# Fitting a nanobody to a phage head-tail connector protein

A helical surface that mixes small hydroxyl groups, exposed leucines and charged side chains poses a chemical problem: a binder must cover the greasy parts while compensating polar groups for the water they lose. The phage gp6-like head-tail connector protein from Bacilli presented such a site to a nanobody.

Target sequence: MEQELLIEFKNRMHISHSAEDANLLMIIKASVDDIKHKCSLATLEDNNRAIELVLERSRYVYNDSVEFFDENFRSQLTSVGLESVLGGFADETKV

Starting nanobody: QVQLQESGGGLVQPGGSLRLSCAASGFTLSNYQMSWVRQAPGEGREWVSDIDWNTGETFYADSVKGRFTIARDNVKNTLYLLMDSLKSDDTAVYYCARLDVPPETVRITEIHWGQGTQVTVSS

Backbone model:
């Protein structure tokens, strides 16, 4: 999962070298954990909307802008969170 | 007191159209992210569509994309679901929902549901 996300992220950011791969992977791992928490997800498997959010958060981190991510993606995060709770895939996180 | 009252459901033939309404009272609809959720007989609840409280940006489940349109009328304090090209698989009770997300978070803390309106698509 995370190695596949690294490949996709580099493609989107047009990064053709491997010099930053360790740093990029750390960014991606943090984004995976953050999105799973915010959207009450146990897994990102087969959740394309959540995967897109991981990649967008990672772009914000890479561009030193992550403090704006939640505000800019609040509705998308909330929407994915609703779908997760309804599907029974939540981490049992409750309000 | 928060209340959501759905209407506009009914019996319709495949390929038909319906407009569902959700009248909101006790709160201003445009201050909250609003959603449509449906439940087919014997099934769990399925997310259908959301509308962003601030920008009006819309989101749709893949199963309804291109056929359904979520809209709101802030003057009437009413949420709509415009359903075109209806299929038998769309048969369900459709619920309007208000999502409570505190200003400093992106996590849902509570969901307020309407009573639901039955949509039946049958030849």
């Amino acid at each position: 999962m995370e190695q596949e996300l690294l490949i996709e992220f580099k493609n989107r950011m047009h990064i053709s070298h491997s010099a930053e791969d360790a740093n990029l992977l750390m960014i991606i791992k943090a984004s995976v954990d953050d999105i799973k928490h915010k959207c009450s997800l146990a897994t990102l498997e087969d959740n394309n909307r959540a995967i897109e959010l991981v990649l967008e958060r990672s772009r914000y981190v890479y561009n030193d802008s992550v403090e704006f991510f939640d505000e800019n993606f609040r509705s998308q995060l909330t929407s994915v969170g609703l779908e997760s709770v309804l599907g029974g895939f939540a981490d049992e996180t409750k309000v | 007191q928060v209340q959501l009252q759905e209407s506009g459901g009914g019996l319709v033939q495949p390929g038909g159209s319906l407009r569902l309404s959700c009248a909101a009272s006790g709160f201003t609809l445009s201050n909250y992210q609003m959603s449509w959720v449906r439940q087919a007989p014997g099934e769990g609840r399925e997310w259908v569509s959301d509308i962003d409280w601030n920008t009006g940006e819309t989101f749709y489940a893949d199963s309804v994309k291109g056929r359904f349109t979520i809209a709101r009328d802030n003057v009437k304090n009413t949420l709509y679901l415009l359903m075109d090209s209806l299929k038998s698989d769309d048969t369900a009770v459709y619920y309007c929902a208000r999502l409570d997300v505190p200003p400093e978070t992106v996590r849902i803390t509570e969901i307020h549901w309407g009573q639901g309106t039955q949509v039946t698509v049958s030849s």

All structures and binding effects described here were inferred by computation, not observed in experiments. Residues are numbered sequentially along each chain, and every change was made in the binder. Each candidate was built on the baseline, the best design so far, and its changes were discarded unless predicted binding improved.

## Candidate 1

Asp52 was changed to Gln, Phe59 to Ser and Arg107 to Ser. Asp52 had hydrogen-bonded to target Ser75, Phe59 had covered target Ser75 and Gln76, and Arg107 had bonded to the backbone of target His37.

As long as these changes were included, the binder was predicted to underperform the baseline. Gln52 touched target Ser75 without bonding, Ser59 only grazed the surface, and Ser107 bonded to the backbone of target Lys38. Reduced packing probably contributed.

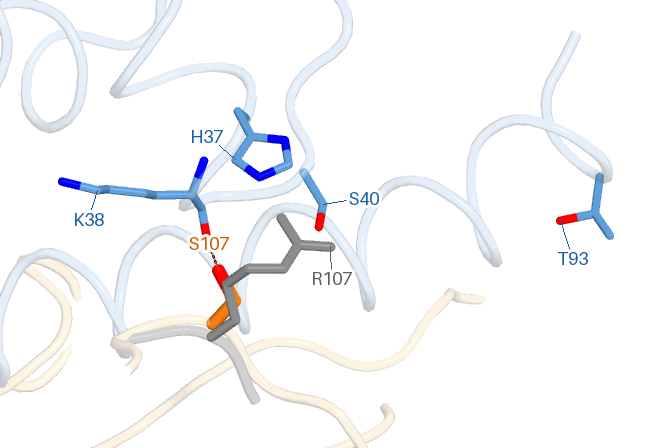
Arg107 to Ser, with the old side chain gray, the new one orange, and target His37, Lys38 and Ser40 blue. Dashes in these pictures mark polar contacts in a single prediction; the text follows the consensus of the predictions, so the two can differ.

## Candidate 2

In CDR3, Val101 went to Leu, Val106 to Gly and Arg107 to Val. Both valines had contacted target Arg74 and Thr78, while Val106 and Arg107 had rested against target Lys38.

If these changes were introduced, binding was expected to weaken greatly. No reliable pose emerged, so contacts could not explain the loss, though glycine may have loosened the loop.

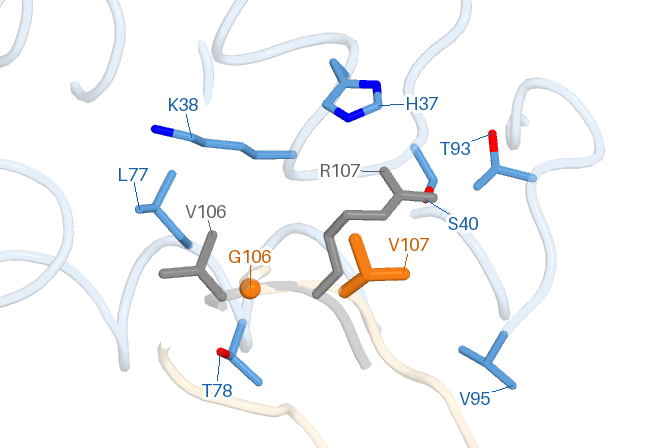
Val106 to Gly and Arg107 to Val, overlaid on the earlier pose near target His37, Lys38, Leu77 and Thr78.

## Candidate 3

Gln33 was changed to Phe and Arg107 to Lys. The glutamine had hydrogen-bonded to the side chain and backbone of target Ser75, and the arginine to the backbone of target His37.

Given this pair, the candidate was expected to surpass the baseline, and it took over that role. Phe33 lay across target Ser75, Thr78 and Ser79, while Lys107 kept the backbone bond and added one to target Ser40. Small side chains leave room for a flat ring against a helix, which may have repaid the lost hydrogen bonds, although neither change was tested alone.

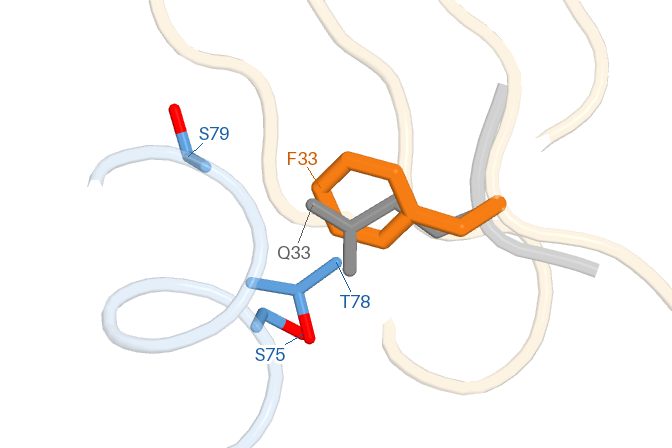
Gln33 to Phe beside target Ser75, Thr78 and Ser79.

## Candidate 4

Phe33, Ser35 and Phe59 were each changed to Tyr. Both rings had touched target Ser75 and Ser79, and Ser35 had just reached target Leu82.

With these tyrosines included, the binder was predicted to trail the baseline badly. Its placement on the target was uncertain. Crowding is one possible cause, since every change added bulk.

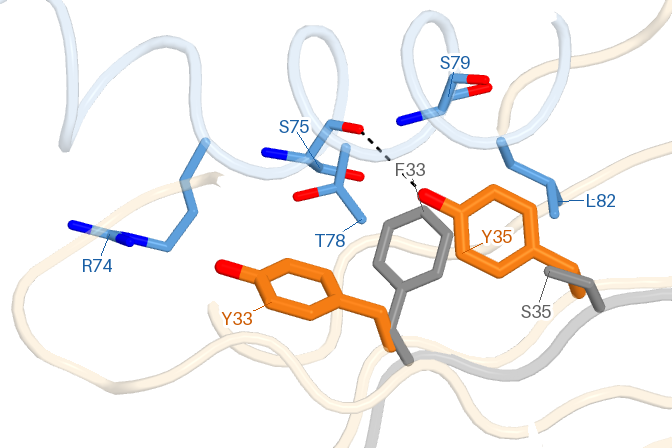
Phe33 to Tyr and Ser35 to Tyr, with target Ser75, Thr78, Ser79 and Leu82.

## Candidate 5

Glu57 went to Gln, Val106 to Leu and Lys107 to Arg. Glu57 had touched target Ser75, Val106 had nestled among target Lys38, Arg74 and Leu77, and Lys107 had bonded to target His37 and Ser40.

If these changes were made, binding was predicted to improve, so all were carried forward. Gln57 still touched target Ser75, and Leu106 met target Asp70 and Arg74. Arg107 kept the backbone bond and lay against target His37 and Lys38. Its broader end may have helped, despite approaching the positive charge of target Lys94.

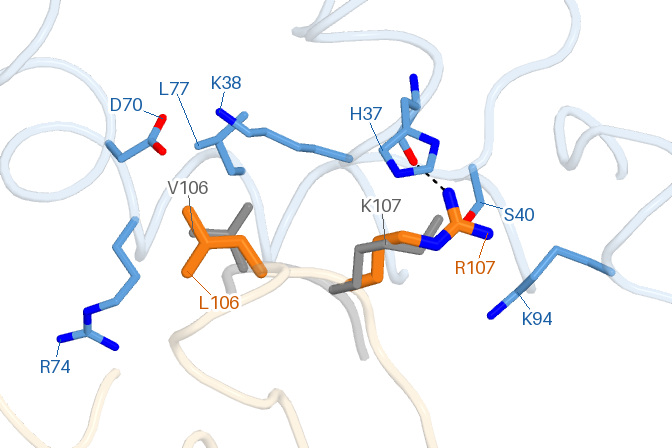
Lys107 to Arg and Val106 to Leu among target His37, Lys38, Asp70, Arg74 and Lys94.

## Candidate 6

Phe33 was changed to His, Asp50 to Val and Leu99 to Phe. Phe33 had covered target Ser75, Thr78 and Ser79, Asp50 had hydrogen-bonded to that last serine, and Leu99 had met target Leu82.

Given these changes, the candidate was expected to fall far short of the baseline. No dependable complex was obtained. Valine cannot reproduce aspartate's side-chain hydrogen bond, but the cause remained unresolved.

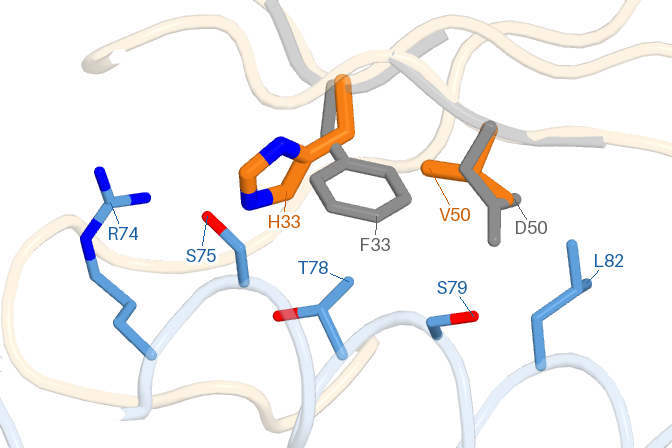
Phe33 to His and Asp50 to Val, superimposed on the earlier pose beside target Ser75, Thr78 and Ser79.

## Candidate 7

Phe59 went to Arg, Arg107 to Lys and Ile111 to Val. Phe59 had covered target Ser75, Gln76 and Ser79, Arg107 had bonded to target His37, and Ile111 had brushed target Leu82.

As long as it carried these changes, the binder was predicted to do far worse than the baseline. Arg59 sat near target Arg49, Lys107 lacked the backbone bond, and Val111 stayed marginal. Binder Trp47 also left target Leu82 and Glu83. Repulsion between the arginines was a plausible cause, since Lys107 had been tolerated earlier.

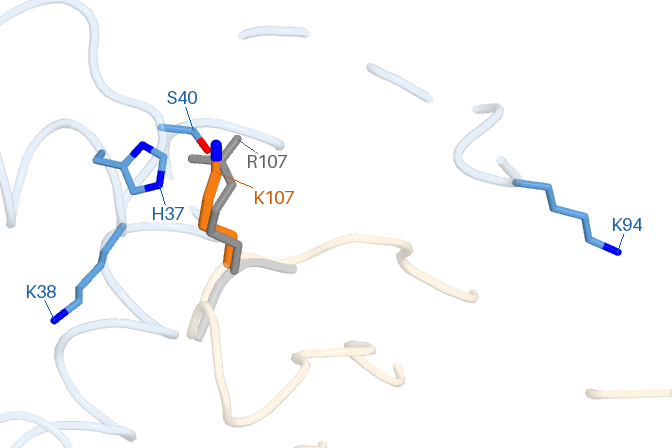
Arg107 to Lys near target His37, Lys38, Ser40 and Lys94.

## Candidate 8

Asp52 was changed to Gly and Arg107 to Phe. In this baseline, Asp52 had formed a salt bridge with target Arg74 and a hydrogen bond with target Ser75, while Arg107 had bonded to target His37.

If both were introduced, binding was expected to drop sharply. The pose was too uncertain to interpret, but neither replacement had a side chain capable of those polar interactions.

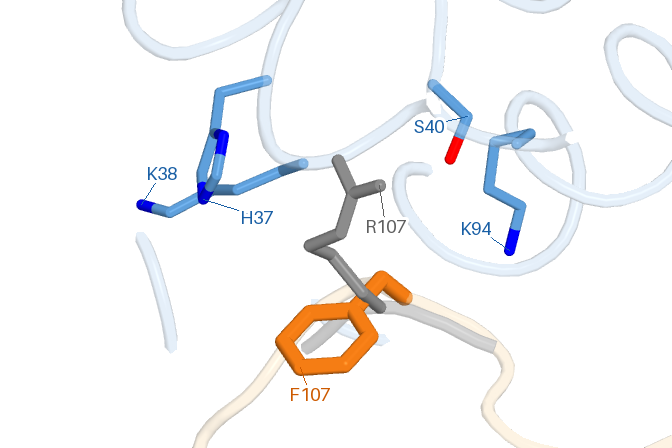
Arg107 to Phe, placed on the earlier pose near target His37, Lys38 and Ser40.

## Candidate 9

Asn31 went to Asp, Leu99 to Ile and Pro102 to Asp. Only Leu99 had made steady contact, against target Leu82.

Given these changes, the candidate was expected to outbind the baseline, and all were kept. Ile99 still met target Leu82, and neither aspartate engaged the target steadily. Binder Val101 regained packing with target Thr78, and binder Arg107 no longer sat close to target Lys94. The changed residues' own contacts did not explain the gain; CDR3 may have settled differently.

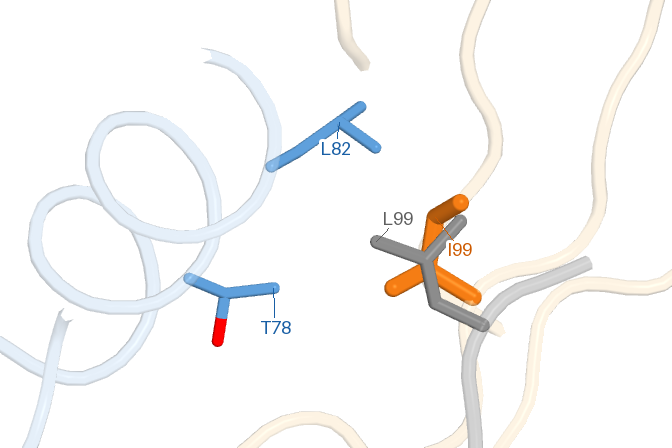
Leu99 to Ile beside target Thr78 and Leu82.

## Candidate 10

Ser30 was changed to Asn, Phe33 to Gln and Gln57 to Ile. Phe33 had spanned target Ser75, Thr78 and Ser79, Gln57 had grazed target Ser75, and Ser30 had lacked a lasting partner.

With this set included, the binder was predicted to underperform the baseline. Gln33 recovered its hydrogen bonds to target Ser75 but missed target Ser79, while Asn30 and Ile57 made no stable contact. Binder Arg107 lost a bond it had been making to target Ser40. Ring coverage may have been worth more than the recovered bonds.

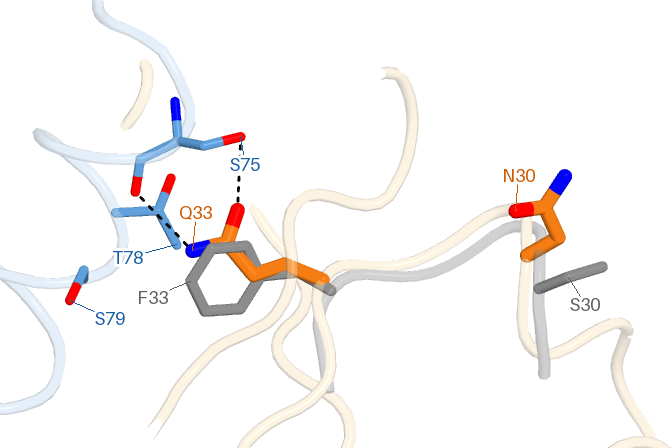
Phe33 to Gln and Ser30 to Asn, with target Ser75, Thr78 and Ser79.

## Candidate 11

Phe33 went to Gln, Gln57 to Glu and Leu106 to Val, all starting residues. Phe33 had covered target Ser75, Thr78 and Ser79, Gln57 had skimmed target Ser75, and Leu106 had touched target Lys38 and Asp70.

If these reversions were introduced, modelled binding weakened. Gln33 again bonded to target Ser75, Glu57 brushed target Gln76, and Val106 additionally reached target Arg74 and Leu77. Neither binder position 33 nor 59 now covered target Ser79, which perhaps outweighed the additions.

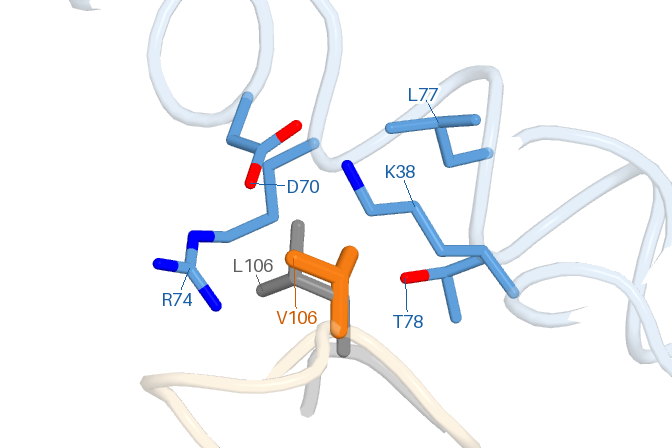
Leu106 to Val among target Lys38, Asp70, Arg74 and Leu77.

## Candidate 12

Phe33 was changed to Ser and Arg107 to Tyr. The ring had covered the helix around target Thr78, and the arginine had bonded to target His37 and Ser40.

Given both changes, the candidate was expected to bind far more weakly than the baseline. Ser33 made no sustained contact. Tyr107 bonded to the backbone and side chain of target His37, though not to target Ser40, so the uncovered helix seemed the likelier problem.

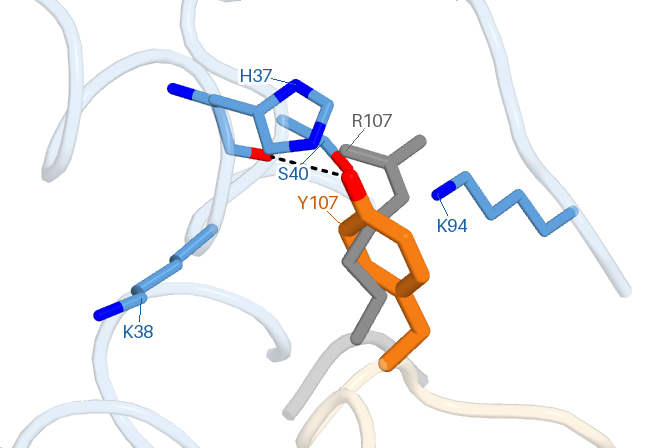
Arg107 to Tyr near target His37, Lys38 and Ser40.

## Candidate 13

Phe59 went to Ser and Arg107 to Leu. Phe59 had lain over target Ser75, Gln76 and Ser79, and Arg107 had engaged target His37, Lys38 and Ser40.

As long as this pair was present, the binder was predicted to trail the baseline. Ser59 scarcely reached the target, and Leu107 retained only packing against target Lys38. Binder Asp52 also lost its bond to target Ser75. Lost coverage and lost hydrogen bonds probably both mattered.

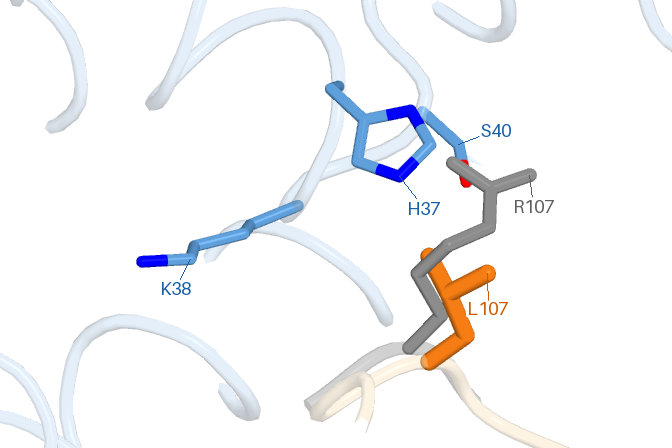
Arg107 to Leu beside target His37, Lys38 and Ser40.

## Candidate 14

Asp31 was changed to Gly, Gln57 to Glu and Ile99 to Val. Asp31 had lacked steady contact, Gln57 had brushed target Ser75, and Ile99 had rested on target Leu82.

If these changes were made, binding was expected to weaken. Gly31 remained unengaged, Val99 still met target Leu82, and Glu57 gained a hydrogen bond to target Ser75, while binder Arg107 lost its bond to target Ser40. These contacts offered no clear explanation.

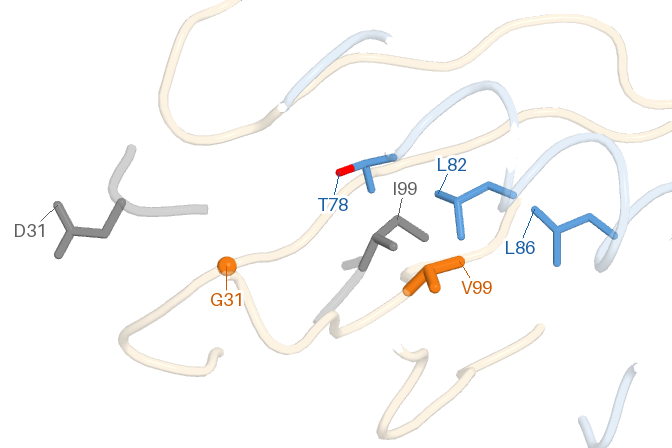
Ile99 to Val and Asp31 to Gly, with target Thr78, Leu82 and Leu86.

## Candidate 15

Asp50 went to Leu and Gln57 to Tyr. The aspartate had hydrogen-bonded to target Ser79, and the glutamine had lightly touched target Ser75.

Given this pair, the candidate was expected to fall far below the baseline. Leu50 met target Ser75 instead, Tyr57 found no steady partner, and binder Phe33 and Phe59 both lost target Ser79. This suggested that the serine's hydroxyl needed a polar partner alongside the rings.

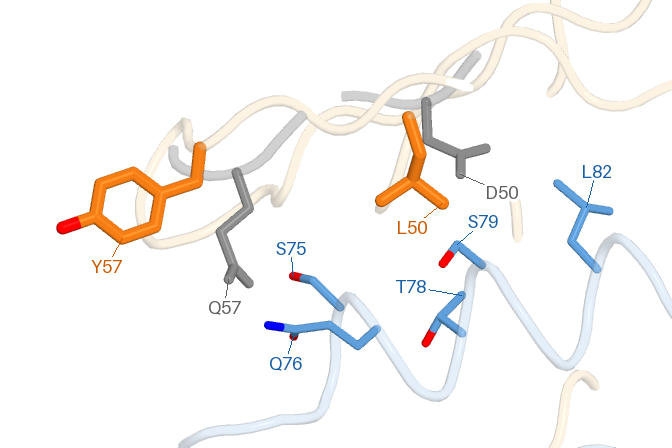
Asp50 to Leu and Gln57 to Tyr, with target Ser75, Gln76 and Ser79.

## Candidate 16

Phe33 was changed to Gln and Ile99 to Val. Phe33 had spanned target Ser75, Thr78 and Ser79, and Ile99 had touched target Leu82.

With both included, the binder was predicted to underperform the baseline. Gln33 bonded to target Ser75, and Val99 touched target Thr78 and Leu82, but binder Phe59 lost target Ser75 and Ser79. Poorer coverage of these serines was again a plausible cause.

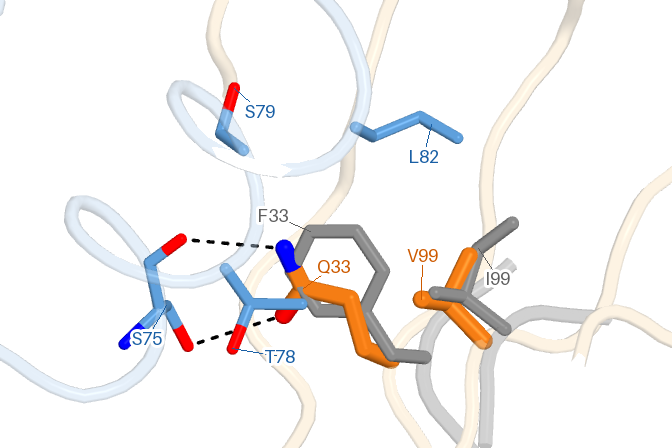
Phe33 to Gln and Ile99 to Val near target Ser75, Thr78, Ser79 and Leu82.

## Candidate 17

Phe33 went to Gln, Gln57 to Ala and Ile108 to Val. Phe33 had covered target Ser75, which Gln57 had only grazed, and Ile108 had sat against target Gly81 and Leu82.

If these changes were introduced, predicted binding fell steeply. Gln33 bonded as before, Ala57 made no steady contact, and Val108 kept target Gly81 but lost target Leu82. Because the other returns to Gln33 had cost less, the shorter side chain at 108 may have deepened the loss.

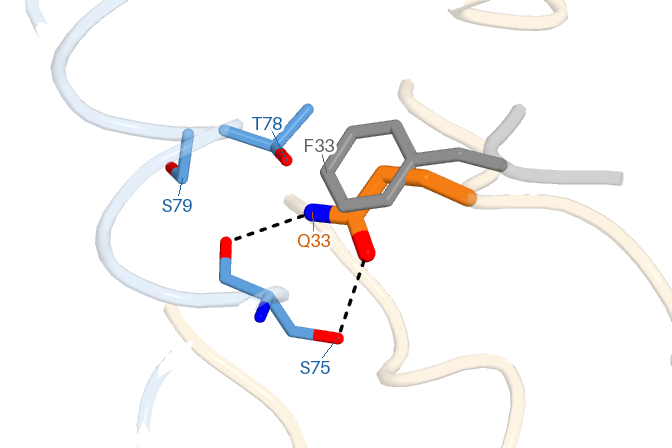
Phe33 to Gln beside target Ser75, Thr78 and Ser79.

## Candidate 18

Phe33 and Ile108 were both changed to His. The former had covered target Ser75, Thr78 and Ser79, and the latter target Gly81 and Leu82.

Given these histidines, the candidate was expected to fall far short of the baseline. The binder shifted, leaving His33 on target Thr78 alone and His108 against target Val85. Polar imidazole rings probably substituted poorly for hydrocarbon packing.

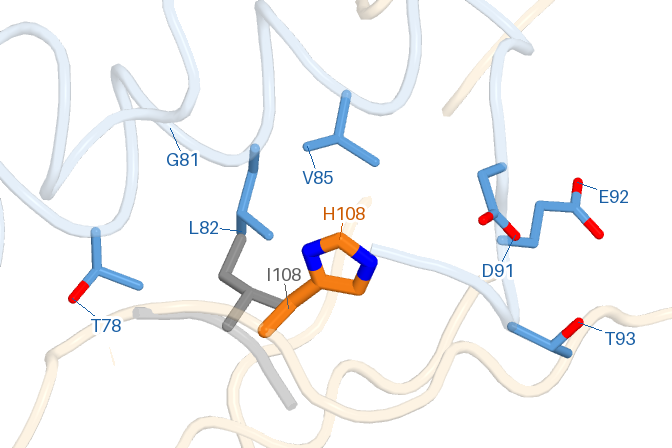
Ile108 to His near target Thr78, Gly81, Leu82 and Val85.

## What the predictions favored

Candidate 9 was the best design overall, predicted to bind far better than the start, with a confidently modelled interface. It carried Asn31 to Asp, Gln33 to Phe, Glu57 to Gln, Leu99 to Ile, Pro102 to Asp and Val106 to Leu.

Final nanobody: QVQLQESGGGLVQPGGSLRLSCAASGFTLSDYFMSWVRQAPGEGREWVSDIDWNTGQTFYADSVKGRFTIARDNVKNTLYLLMDSLKSDDTAVYYCARIDVDPETLRITEIHWGQGTQVTVSS

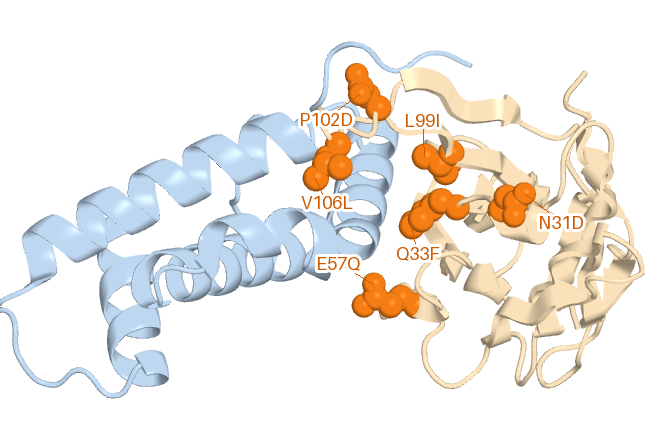
The final complex, with the target pale blue, the binder pale orange and side chains that differ from the start shown as orange spheres.

Changes always came in groups, so preferences at single positions remained inferences. Around target Ser75, Thr78 and Ser79, the predictions favored nonpolar rings paired with hydrogen-bond acceptors: binder Phe33 and Phe59 covered the helix, while binder Asp50 and Asp52 satisfied the serine hydroxyls.

Farther along, they favored aliphatic side chains with enough reach, binder Ile99 and Ile108, against target Leu82. The binder's framework residues Val37, Trp47 and Trp113, never varied, extended this packing through target Leu86. Binder Val101 and Leu106 supplied further CDR3 packing, and position 107 suited a long, positive hydrogen-bond donor, Arg or possibly Lys, reaching the backbone of target His37.

The predictions disfavored combinations that shrank the binder's rings or made them polar, removed its aspartates at 50 or 52, shortened Ile108 or made it polar, or placed positive charge near target Arg49. Extra hydrogen bonds did not rescue designs that gave up coverage of the helix.